Mutating a minibinder against desulfoferrodoxin

The starting design is a 63-residue minibinder that rests two helices against desulfoferrodoxin, a bacterial iron protein. All structures and outcomes here are computed predictions, untested in the laboratory.

Target sequence: MEKVVFYRCIHCGNIVEMVNSSGVNVVCCGENMTALVPNTTDASTEKHVPVVEVKDGTVSVKVGSAEHPMTEEHYIQWICLVTDKGVYRRNLKPLSKPEVQFALKDEKPLEVYAYCNLHGLWKADC

Starting binder sequence: DRRKRRAIRRLRARFLRFIRRLRREMRKNGLSISSPEDRQIFRDNVIMQRRIFLREVREVLRN

Co-folded model of the target and the binder:
């Protein structure tokens, strides 16, 4: 299983996931993109670290133990589940709940990421 | 201005907390700043956050 890495451009804010790494840096806006390290933003861990429950092959995720805002200006943009076999992203819209479910068959959930448009990348192990 | 100085102190404290968290989270993920590649990840993230911090300070001073 290749390690999941998200990169962000410090100029335009583009975010990419490195699906296959050649060892060559990804350039955006004339500079190397920054490999994000999750859980580093100085913001509420209780609202940002995903809460993950695994039951009967269903992975239920909510962000976080205290519900994160979902306004147009401040929301969880997406939740990403990493398993031993795949990477699954669910996009979220403002005014919806910061929650998703993934139904897995013969896969082991490993970690969950959530991205806040203001406070960056957050991660929980499964 | 006293209100502005307090706001800047809070921003600086947030930046310093970010540095500590970054080092901690890198260790948790098996990244070591003694490695040139991993040190570059550290440096890039610090540069990114420092630009955000400086922009925030300029906004406080402008208002």
């Amino acid at each position: 299983m290749e390690k999941v890495v998200f990169y962000r451009c410090i100029h335009c804010g583009n975010i990419v996931e490195m699906v296959n790494s050649s060892g060559v840096n990804v350039v955006c806006c004339g500079e190397n993109m920054t490999a994000l390290v999750p859980n580093t933003t100085d913001a509420s861990t209780e609202k940002h670290v995903p809460v993950v429950e695994v039951k009967d092959g269903t992975v239920s995720v909510k962000v976080g133990s205290a519900e994160h805002p979902m306004t147009e200006e401040h929301y969880i943009q997406w939740i990403c589940l990493v398993t031993d076999k795949g990477v699954y992203r669910r996009n979220l819209k403002p005014l919806s709940k910061p929650e998703v479910q993934f139904a897995l068959k013969d896969e082991k959930p490993l970690e969950v990421y959530a991205y806040c448009n203001l406070h960056g990348l957050w991660k929980a192990d499964c | 201005d006293r209100r502005k100085r307090r706001a800047i102190r809070r921003l600086r404290a947030r930046f310093l907390r970010f540095i500590r968290r970054l080092r901690r989270e890198m260790r948790k993920n098996g990244l070591s700043i003694s490695s040139p590649e991993d040190r570059q990840i550290f440096r890039d993230n610090v540069i990114m956050q420092r630009r955000i911090f400086l922009r925030e300070v300029r906004e406080v001073l402008r208002n």

The site is mostly loop. On binder helix 1, Arg14, Arg17 and Arg21 form salt bridges with target Asp42, while Phe18, Leu22, Glu25 and Met26 cover the target stretch from Val37 to Thr40. On helix 2, Asn45 hydrogen-bonds to the backbone of target Ala35, and Met48 lies against target Ile10, Thr34 and Leu36.

Every mutation is in the binder. Each variant is built on and compared with the template, the best design so far, which changes only when a variant outranks it.

1. What happens with Glu25Asn in helix 1 and Asp44Asn in helix 2? Result: The variant ranks far worse and cannot be placed reliably on the target. In the template, Glu25 lies against target Asn39 and Thr40, and Asp44 grazes target Thr34. Both mutations remove a negative charge, and their effects cannot be separated.

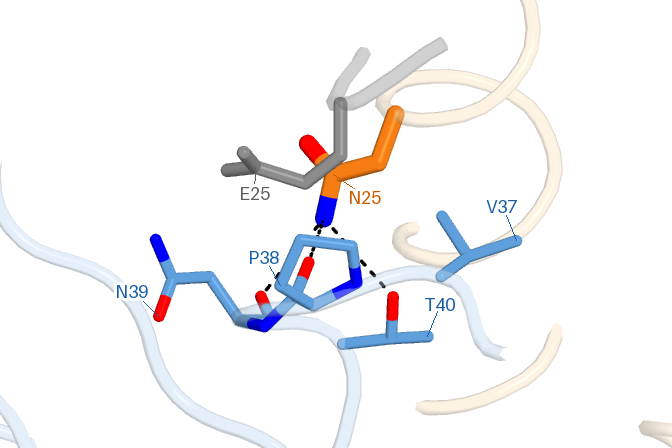
Glu25Asn near target Asn39 and Thr40, with the old side chain in gray, the new one in orange and target residues in blue. Throughout, dashed lines are the polar contacts of just the one model drawn; the text goes by what most predictions agree on, which may be fewer bonds.

2. How does Arg17Tyr fare in helix 1? Result: It is expected to hurt. Tyrosine still touches target Asp42, but a neutral ring cannot keep arginine's salt bridge. Binder Arg21 also loses its bridge to Asp42, gaining a hydrogen bond to the backbone of target Asn39. Weaker charge pairing is the likely cost.

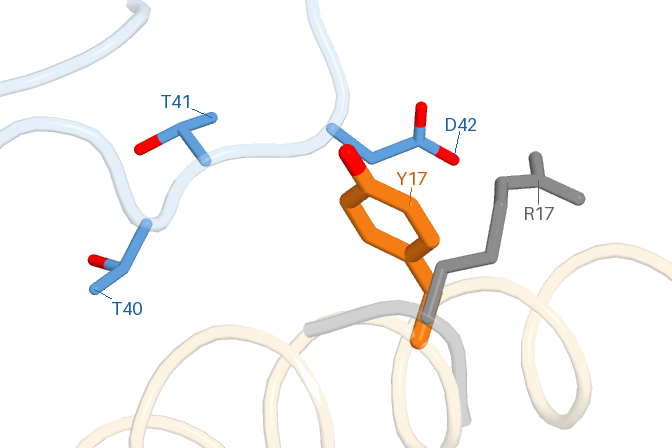
Arg17Tyr beside target Thr41 and Asp42.

3. What about Glu25His together with Arg51Leu in helix 2? Result: This pair ranks far worse, with no dependable binding position. Histidine replaces the acid beside target Asn39 and Thr40. Arg51 touches target Ile10 and pairs with target Glu31, and leucine could offer only the nonpolar contact. Either mutation might be responsible.

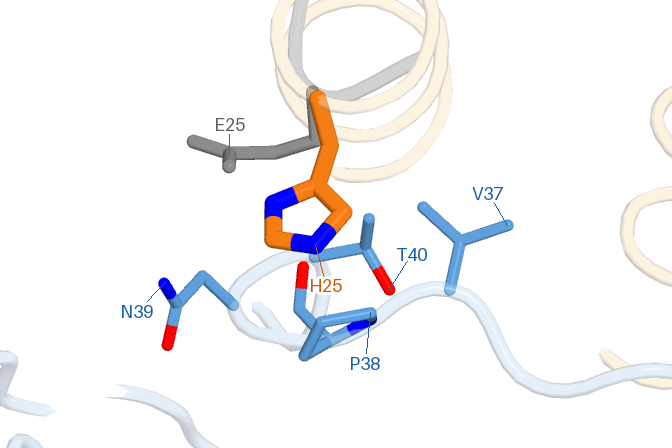
Glu25His near target Asn39 and Thr40, with the variant laid onto the earlier design's pose.

4. And if Arg51Leu is paired with Asp44Val? Result: The combination is expected to hurt greatly, and its placement is uncertain. Nonpolar side chains replace the charges near target Glu31 and Thr34. Leu51 is common to two poor variants, which casts suspicion on it without isolating it.

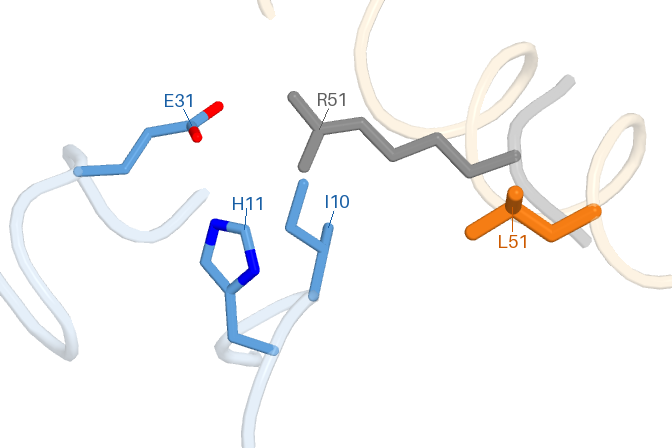
Arg51Leu near target Ile10, His11 and Glu31.

5. What comes of Arg51His with Leu31Tyr, in the loop between the helices? Result: The variant ranks better and becomes the template. Tyr31 rests against target Lys3, which leucine only brushed, and binder Asn29 gains contact with target Pro38. His51 scarcely reaches target Ile10 and has no salt bridge to target Glu31, so that bridge appears dispensable. Neither mutation can take the credit alone.

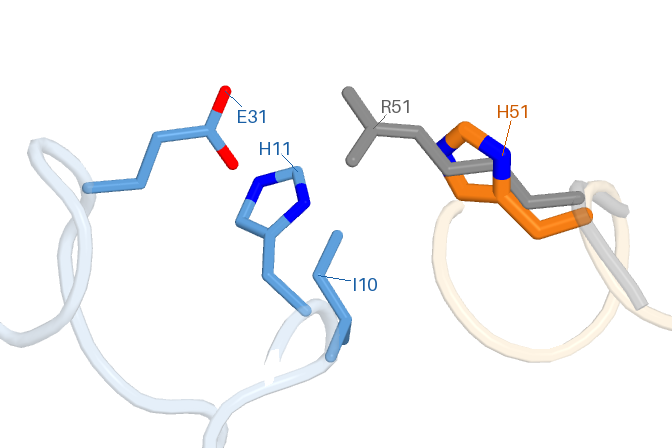
Arg51His near target Ile10, His11 and Glu31.

6. What do Arg17Glu and Arg21Tyr do to helix 1? Result: They rank far worse, leaving the binder without a trustworthy position. Both arginines form salt bridges with target Asp42 in the template, and Arg21 also touches target Thr40. Removing both positive charges and setting an acid beside Asp42 plausibly turns attraction into repulsion.

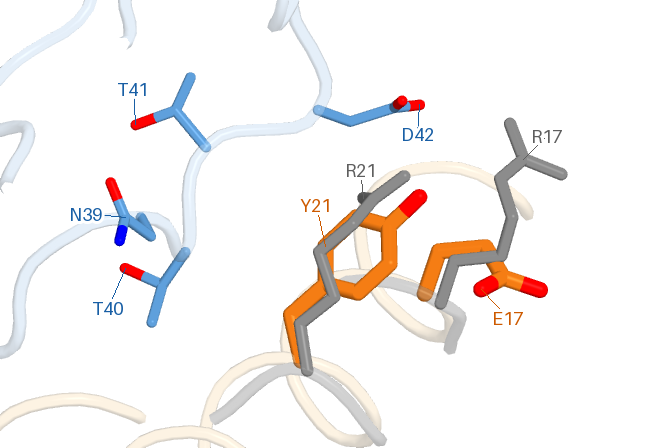
Arg21Tyr and Arg17Glu near target Thr40 and Asp42.

7. How does Arg17Gln perform alongside Asn45Glu in helix 2? Result: The pair is expected to hurt badly, and no reliable complex emerges. Neutral glutamine cannot reproduce the salt bridge to target Asp42, while a longer, charged side chain replaces the asparagine bonded to the backbone of target Ala35. Both could matter.

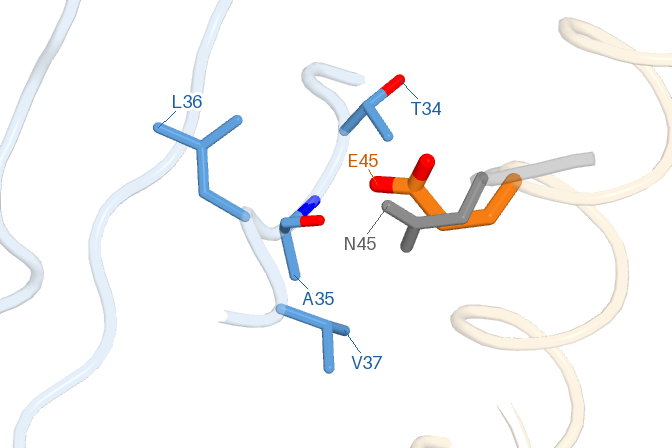
Asn45Glu near target Ala35, Leu36 and Val37.

8. What if the only mutation is Asn45Asp? Result: It ranks far worse. Asp45 still hydrogen-bonds to the backbone of target Ala35, but helix 1 loses contacts: Arg14 gives up its salt bridge to target Asp42, and Phe18 and Leu22 leave target Thr40. Aspartate has nearly the shape of asparagine, so its charge, or the loss of the amide's hydrogen-bond donor, probably unsettles the fit.

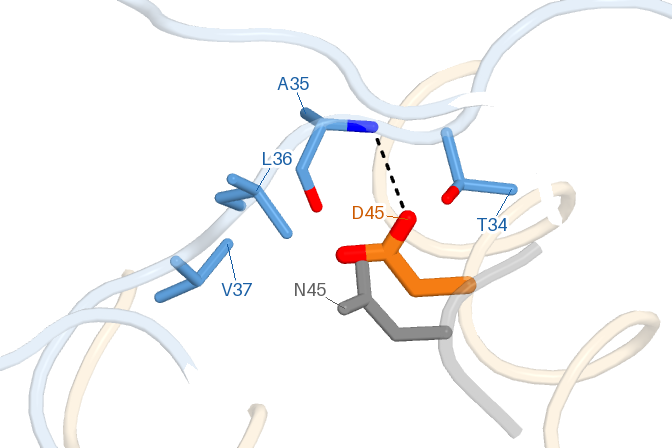
Asn45Asp near target Ala35, Leu36 and Val37.

9. Where do Leu22Met and Asp44His, one in each helix, leave the design? Result: It ranks far worse. Methionine keeps leucine's contacts with target Val37 and Thr40. His44 stays against target Thr34 and adds a hydrogen bond to target Glu31, but binder Met48 loses target Thr34 and Leu36. That lost packing may outweigh the new bond.

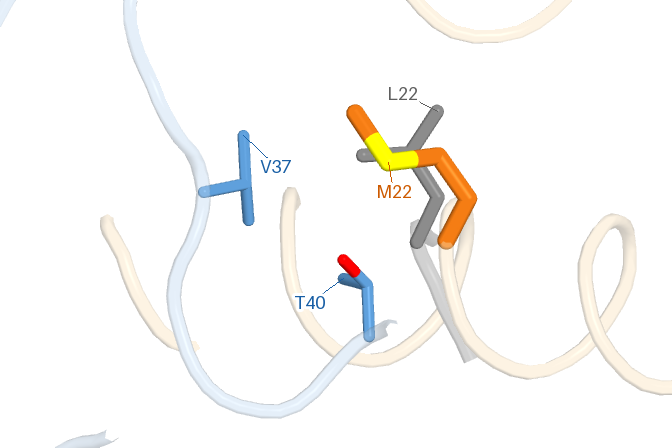
Leu22Met beside target Val37 and Thr40.

10. What is the effect of Arg14Ser in helix 1? Result: It is expected to help, and the variant becomes the template. Serine stays against target Asp42, trading the salt bridge for a hydrogen bond, and binder Arg17 regains close packing with that aspartate. With two other arginines already there, a small hydroxyl may fit more easily than a third long, charged side chain.

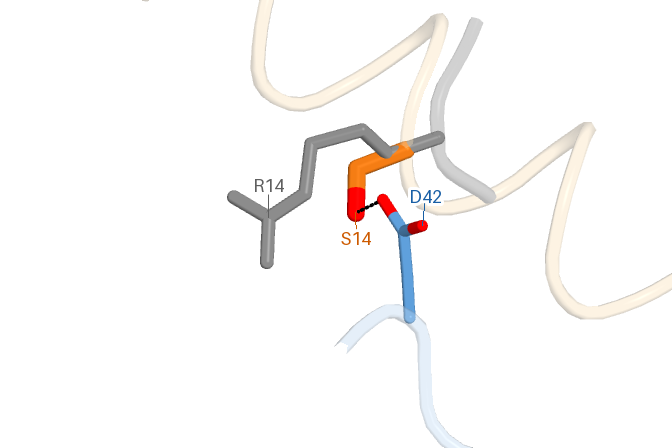
Arg14Ser beside target Asp42.

11. What follows from Ser14Gln with Asn29Tyr, at the end of helix 1? Result: The variant ranks far worse. Gln14 bonds to the backbone of target Asp42, where serine bonds to the side chain. Tyr29 leans on target Lys123 but loses asparagine's hydrogen bond to it, along with the backbone bond to target Lys3 and the contact with target Pro38. Both larger residues may fit poorly.

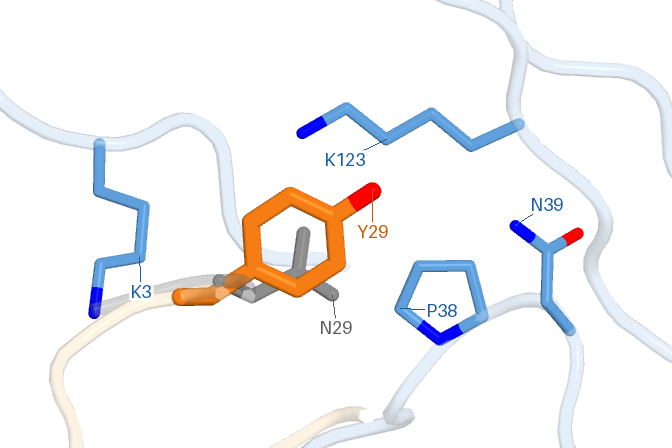
Asn29Tyr among target Lys3, Pro38 and Lys123.

12. How do Phe18Tyr in helix 1 and Asp44Asn fare together? Result: They are expected to hurt. Tyrosine keeps phenylalanine's contact with target Thr40, and its hydroxyl finds no new partner. Asn44 sits closer to target Thr34 than aspartate does, while binder Met48 loses that threonine. These small shifts do not clearly explain the decline.

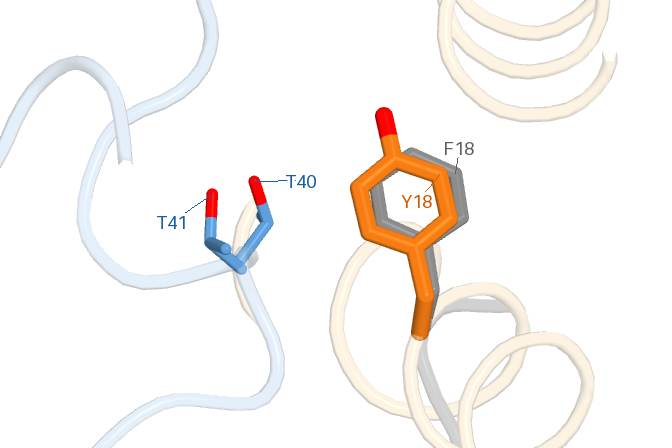
Phe18Tyr beside target Thr40 and Thr41.

13. What does Leu22Trp do in helix 1? Result: It ranks far worse, and the predicted placement becomes unreliable. In the template, leucine fits against target Val37 and Thr40. Tryptophan is also hydrophobic, but its large, rigid ring system is probably too bulky for that space.

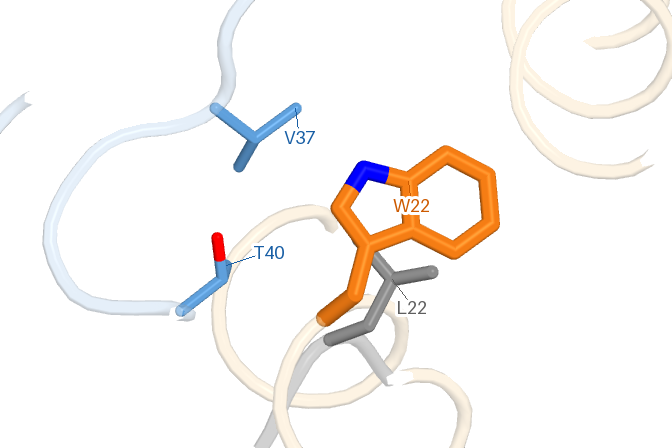
Leu22Trp near target Val37 and Thr40.

14. What about Ser14Gln by itself? Result: It ranks worse. Glutamine touches target Asp42 but loses serine's hydrogen bond. Serine now outranks both arginine and glutamine, suggesting that this position suits a short polar residue. The steeper fall in variant 11 implies that Asn29Tyr carries a cost of its own there.

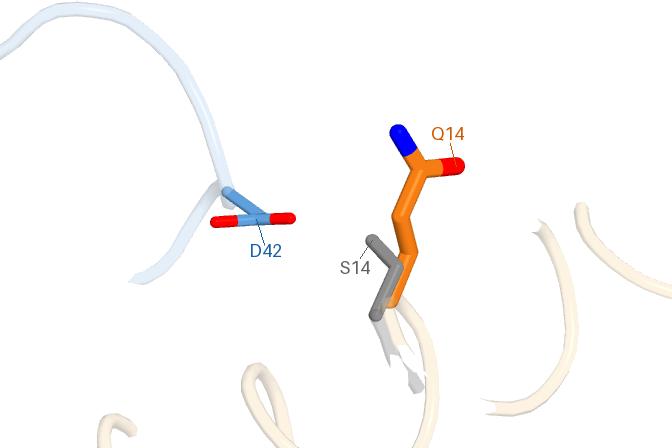
Ser14Gln beside target Asp42.

15. What happens when Phe18Ser is combined with Ile33Leu in the connecting loop? Result: The pair is expected to help and gives a new template. Ser18 exchanges the ring's contact with target Thr40 for a hydrogen bond to the backbone of target Asp42, which Ser14 now also reaches. Binder Asp44 gains a hydrogen bond to target Thr34 and Ile47 meets target Ile10, although Asn29 loses target Pro38 and Lys123. Removing the ring may let the binder settle closer. Neither residue at position 33 steadily touches the target, but an indirect contribution remains possible.

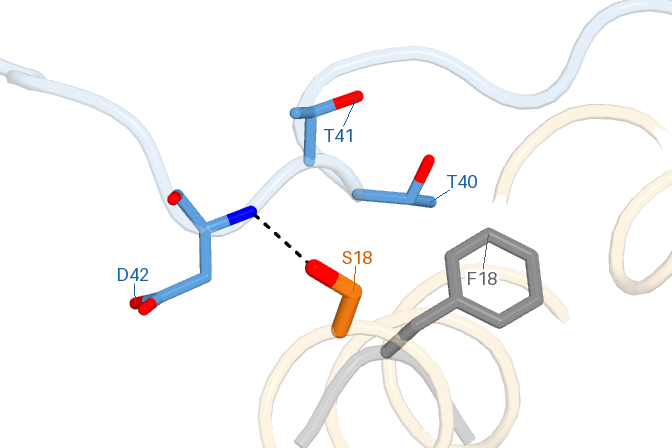
Phe18Ser beside target Thr40, Thr41 and Asp42.

16. How does the design respond to Glu25Val with Met48Leu in helix 2? Result: The variant ranks worse. Valine keeps target Thr40 but loses Asn39. Methionine spans target Arg8, Ile10, Thr34 and Leu36, whereas leucine retains only Arg8. Binder Asn45 gains target Val37, but other contacts disappear, including the bond from Asp44 to target Thr34. The shorter, branched side chains seem to cover too little surface.

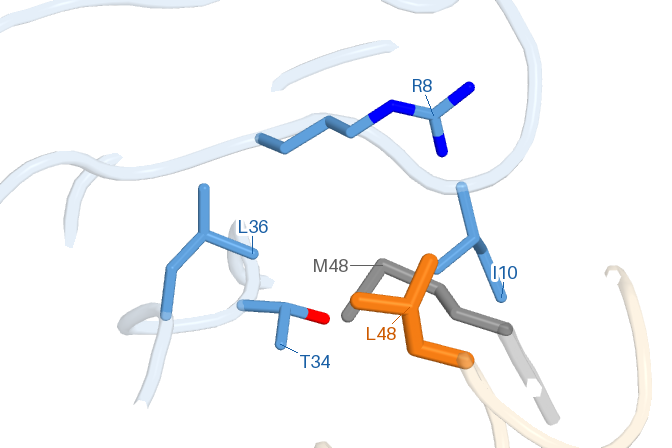
Met48Leu among target Arg8, Ile10, Thr34 and Leu36.

17. What does Gln49Glu do in helix 2? Result: It ranks about the same, so the template stays. Like glutamine, glutamate hydrogen-bonds to target Thr40 and Thr41, and it adds a bond to the Thr41 backbone. Binder Ile47 meanwhile loses target Ile10. The threonine hydroxyls apparently accept either an amide or an acid as partner.

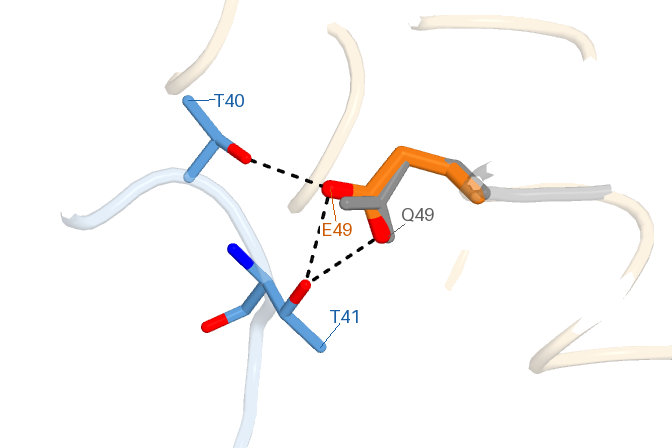
Gln49Glu beside target Thr40 and Thr41.

18. What about changing two neighbors in helix 2, with Asp44Glu and Asn45Tyr? Result: This is expected to hurt severely, and no credible binding position is found. In the template, Asp44 touches target Ile10 and bonds to target Thr34, while Asn45 bonds to the backbone of target Ala35. Larger side chains may disrupt these close polar contacts, though their shares are unknown.

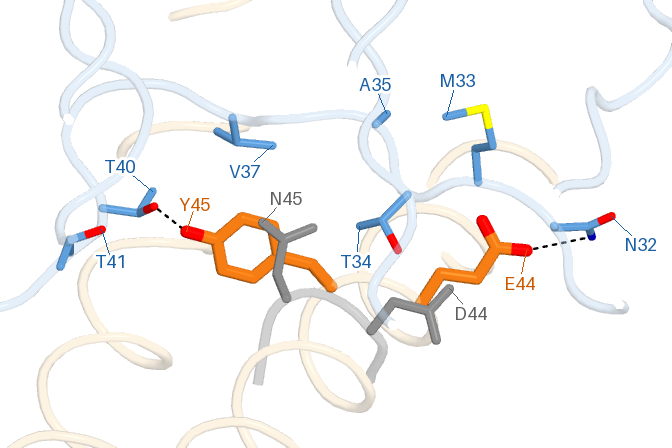
Asn45Tyr and Asp44Glu near target Thr34, Ala35 and Val37.

19. How does Met48Gln fare alone? Result: It ranks worse. Glutamine only skims target Arg8, Ile10 and Leu36 and loses Thr34, to which binder Asp44 also stops bonding. New contacts from binder Asn45 to target Val37 and from His51 to target Ile10 do not compensate. Glutamine has similar reach to methionine, so its polar tip probably suits this largely nonpolar patch less well.

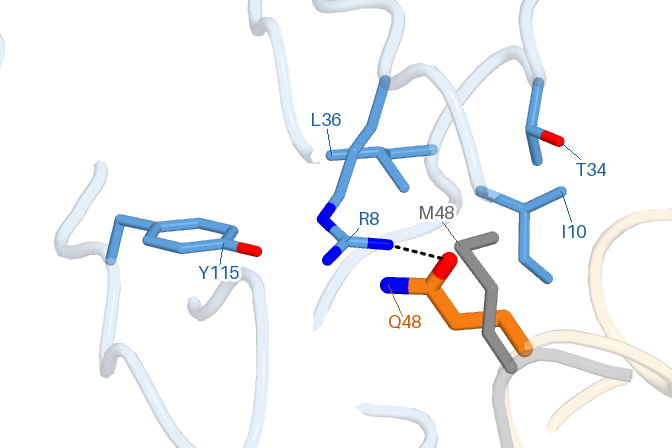
Met48Gln among target Arg8, Ile10, Thr34 and Leu36.

The best design is variant 15, carrying Arg14Ser, Phe18Ser, Leu31Tyr, Ile33Leu and Arg51His. It ranks far better than the start, and its interface is predicted with confidence.

Final binder sequence: DRRKRRAIRRLRASFLRSIRRLRREMRKNGYSLSSPEDRQIFRDNVIMQRHIFLREVREVLRN

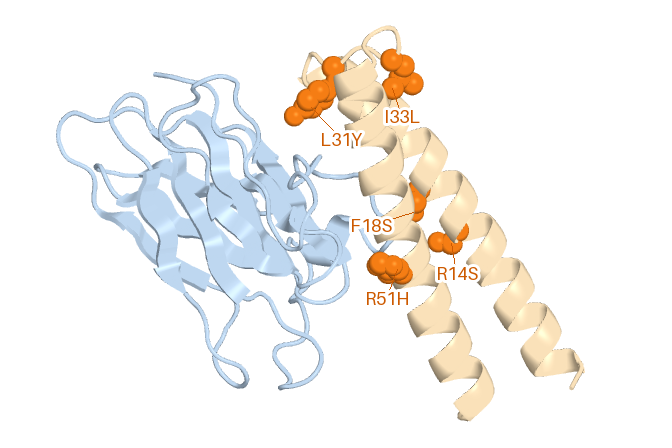
The whole final complex, with the target in pale blue, the binder in pale orange and side chains that differ from the start as orange spheres.

So what does this target want? Around target Asp42, the predictions favor positive charge at binder positions 17 and 21, with a small hydrogen-bonding residue at 14 and probably at 18. They favor leucine at 22 against target Val37 and Thr40. On helix 2, they favor neutral asparagine at 45 for the backbone of target Ala35, flexible nonpolar methionine at 48 for the patch around target Ile10 and Leu36, and either glutamine or glutamate at 49 for target Thr40 and Thr41. Glu25, Asn29 and Asp44 also seem worth keeping, though they are only ever changed alongside other residues.

The predictions argue against removing the charges at 17 and 21, a long side chain at 14, a bulky ring at 22, an acid at 45 and a polar replacement at 48.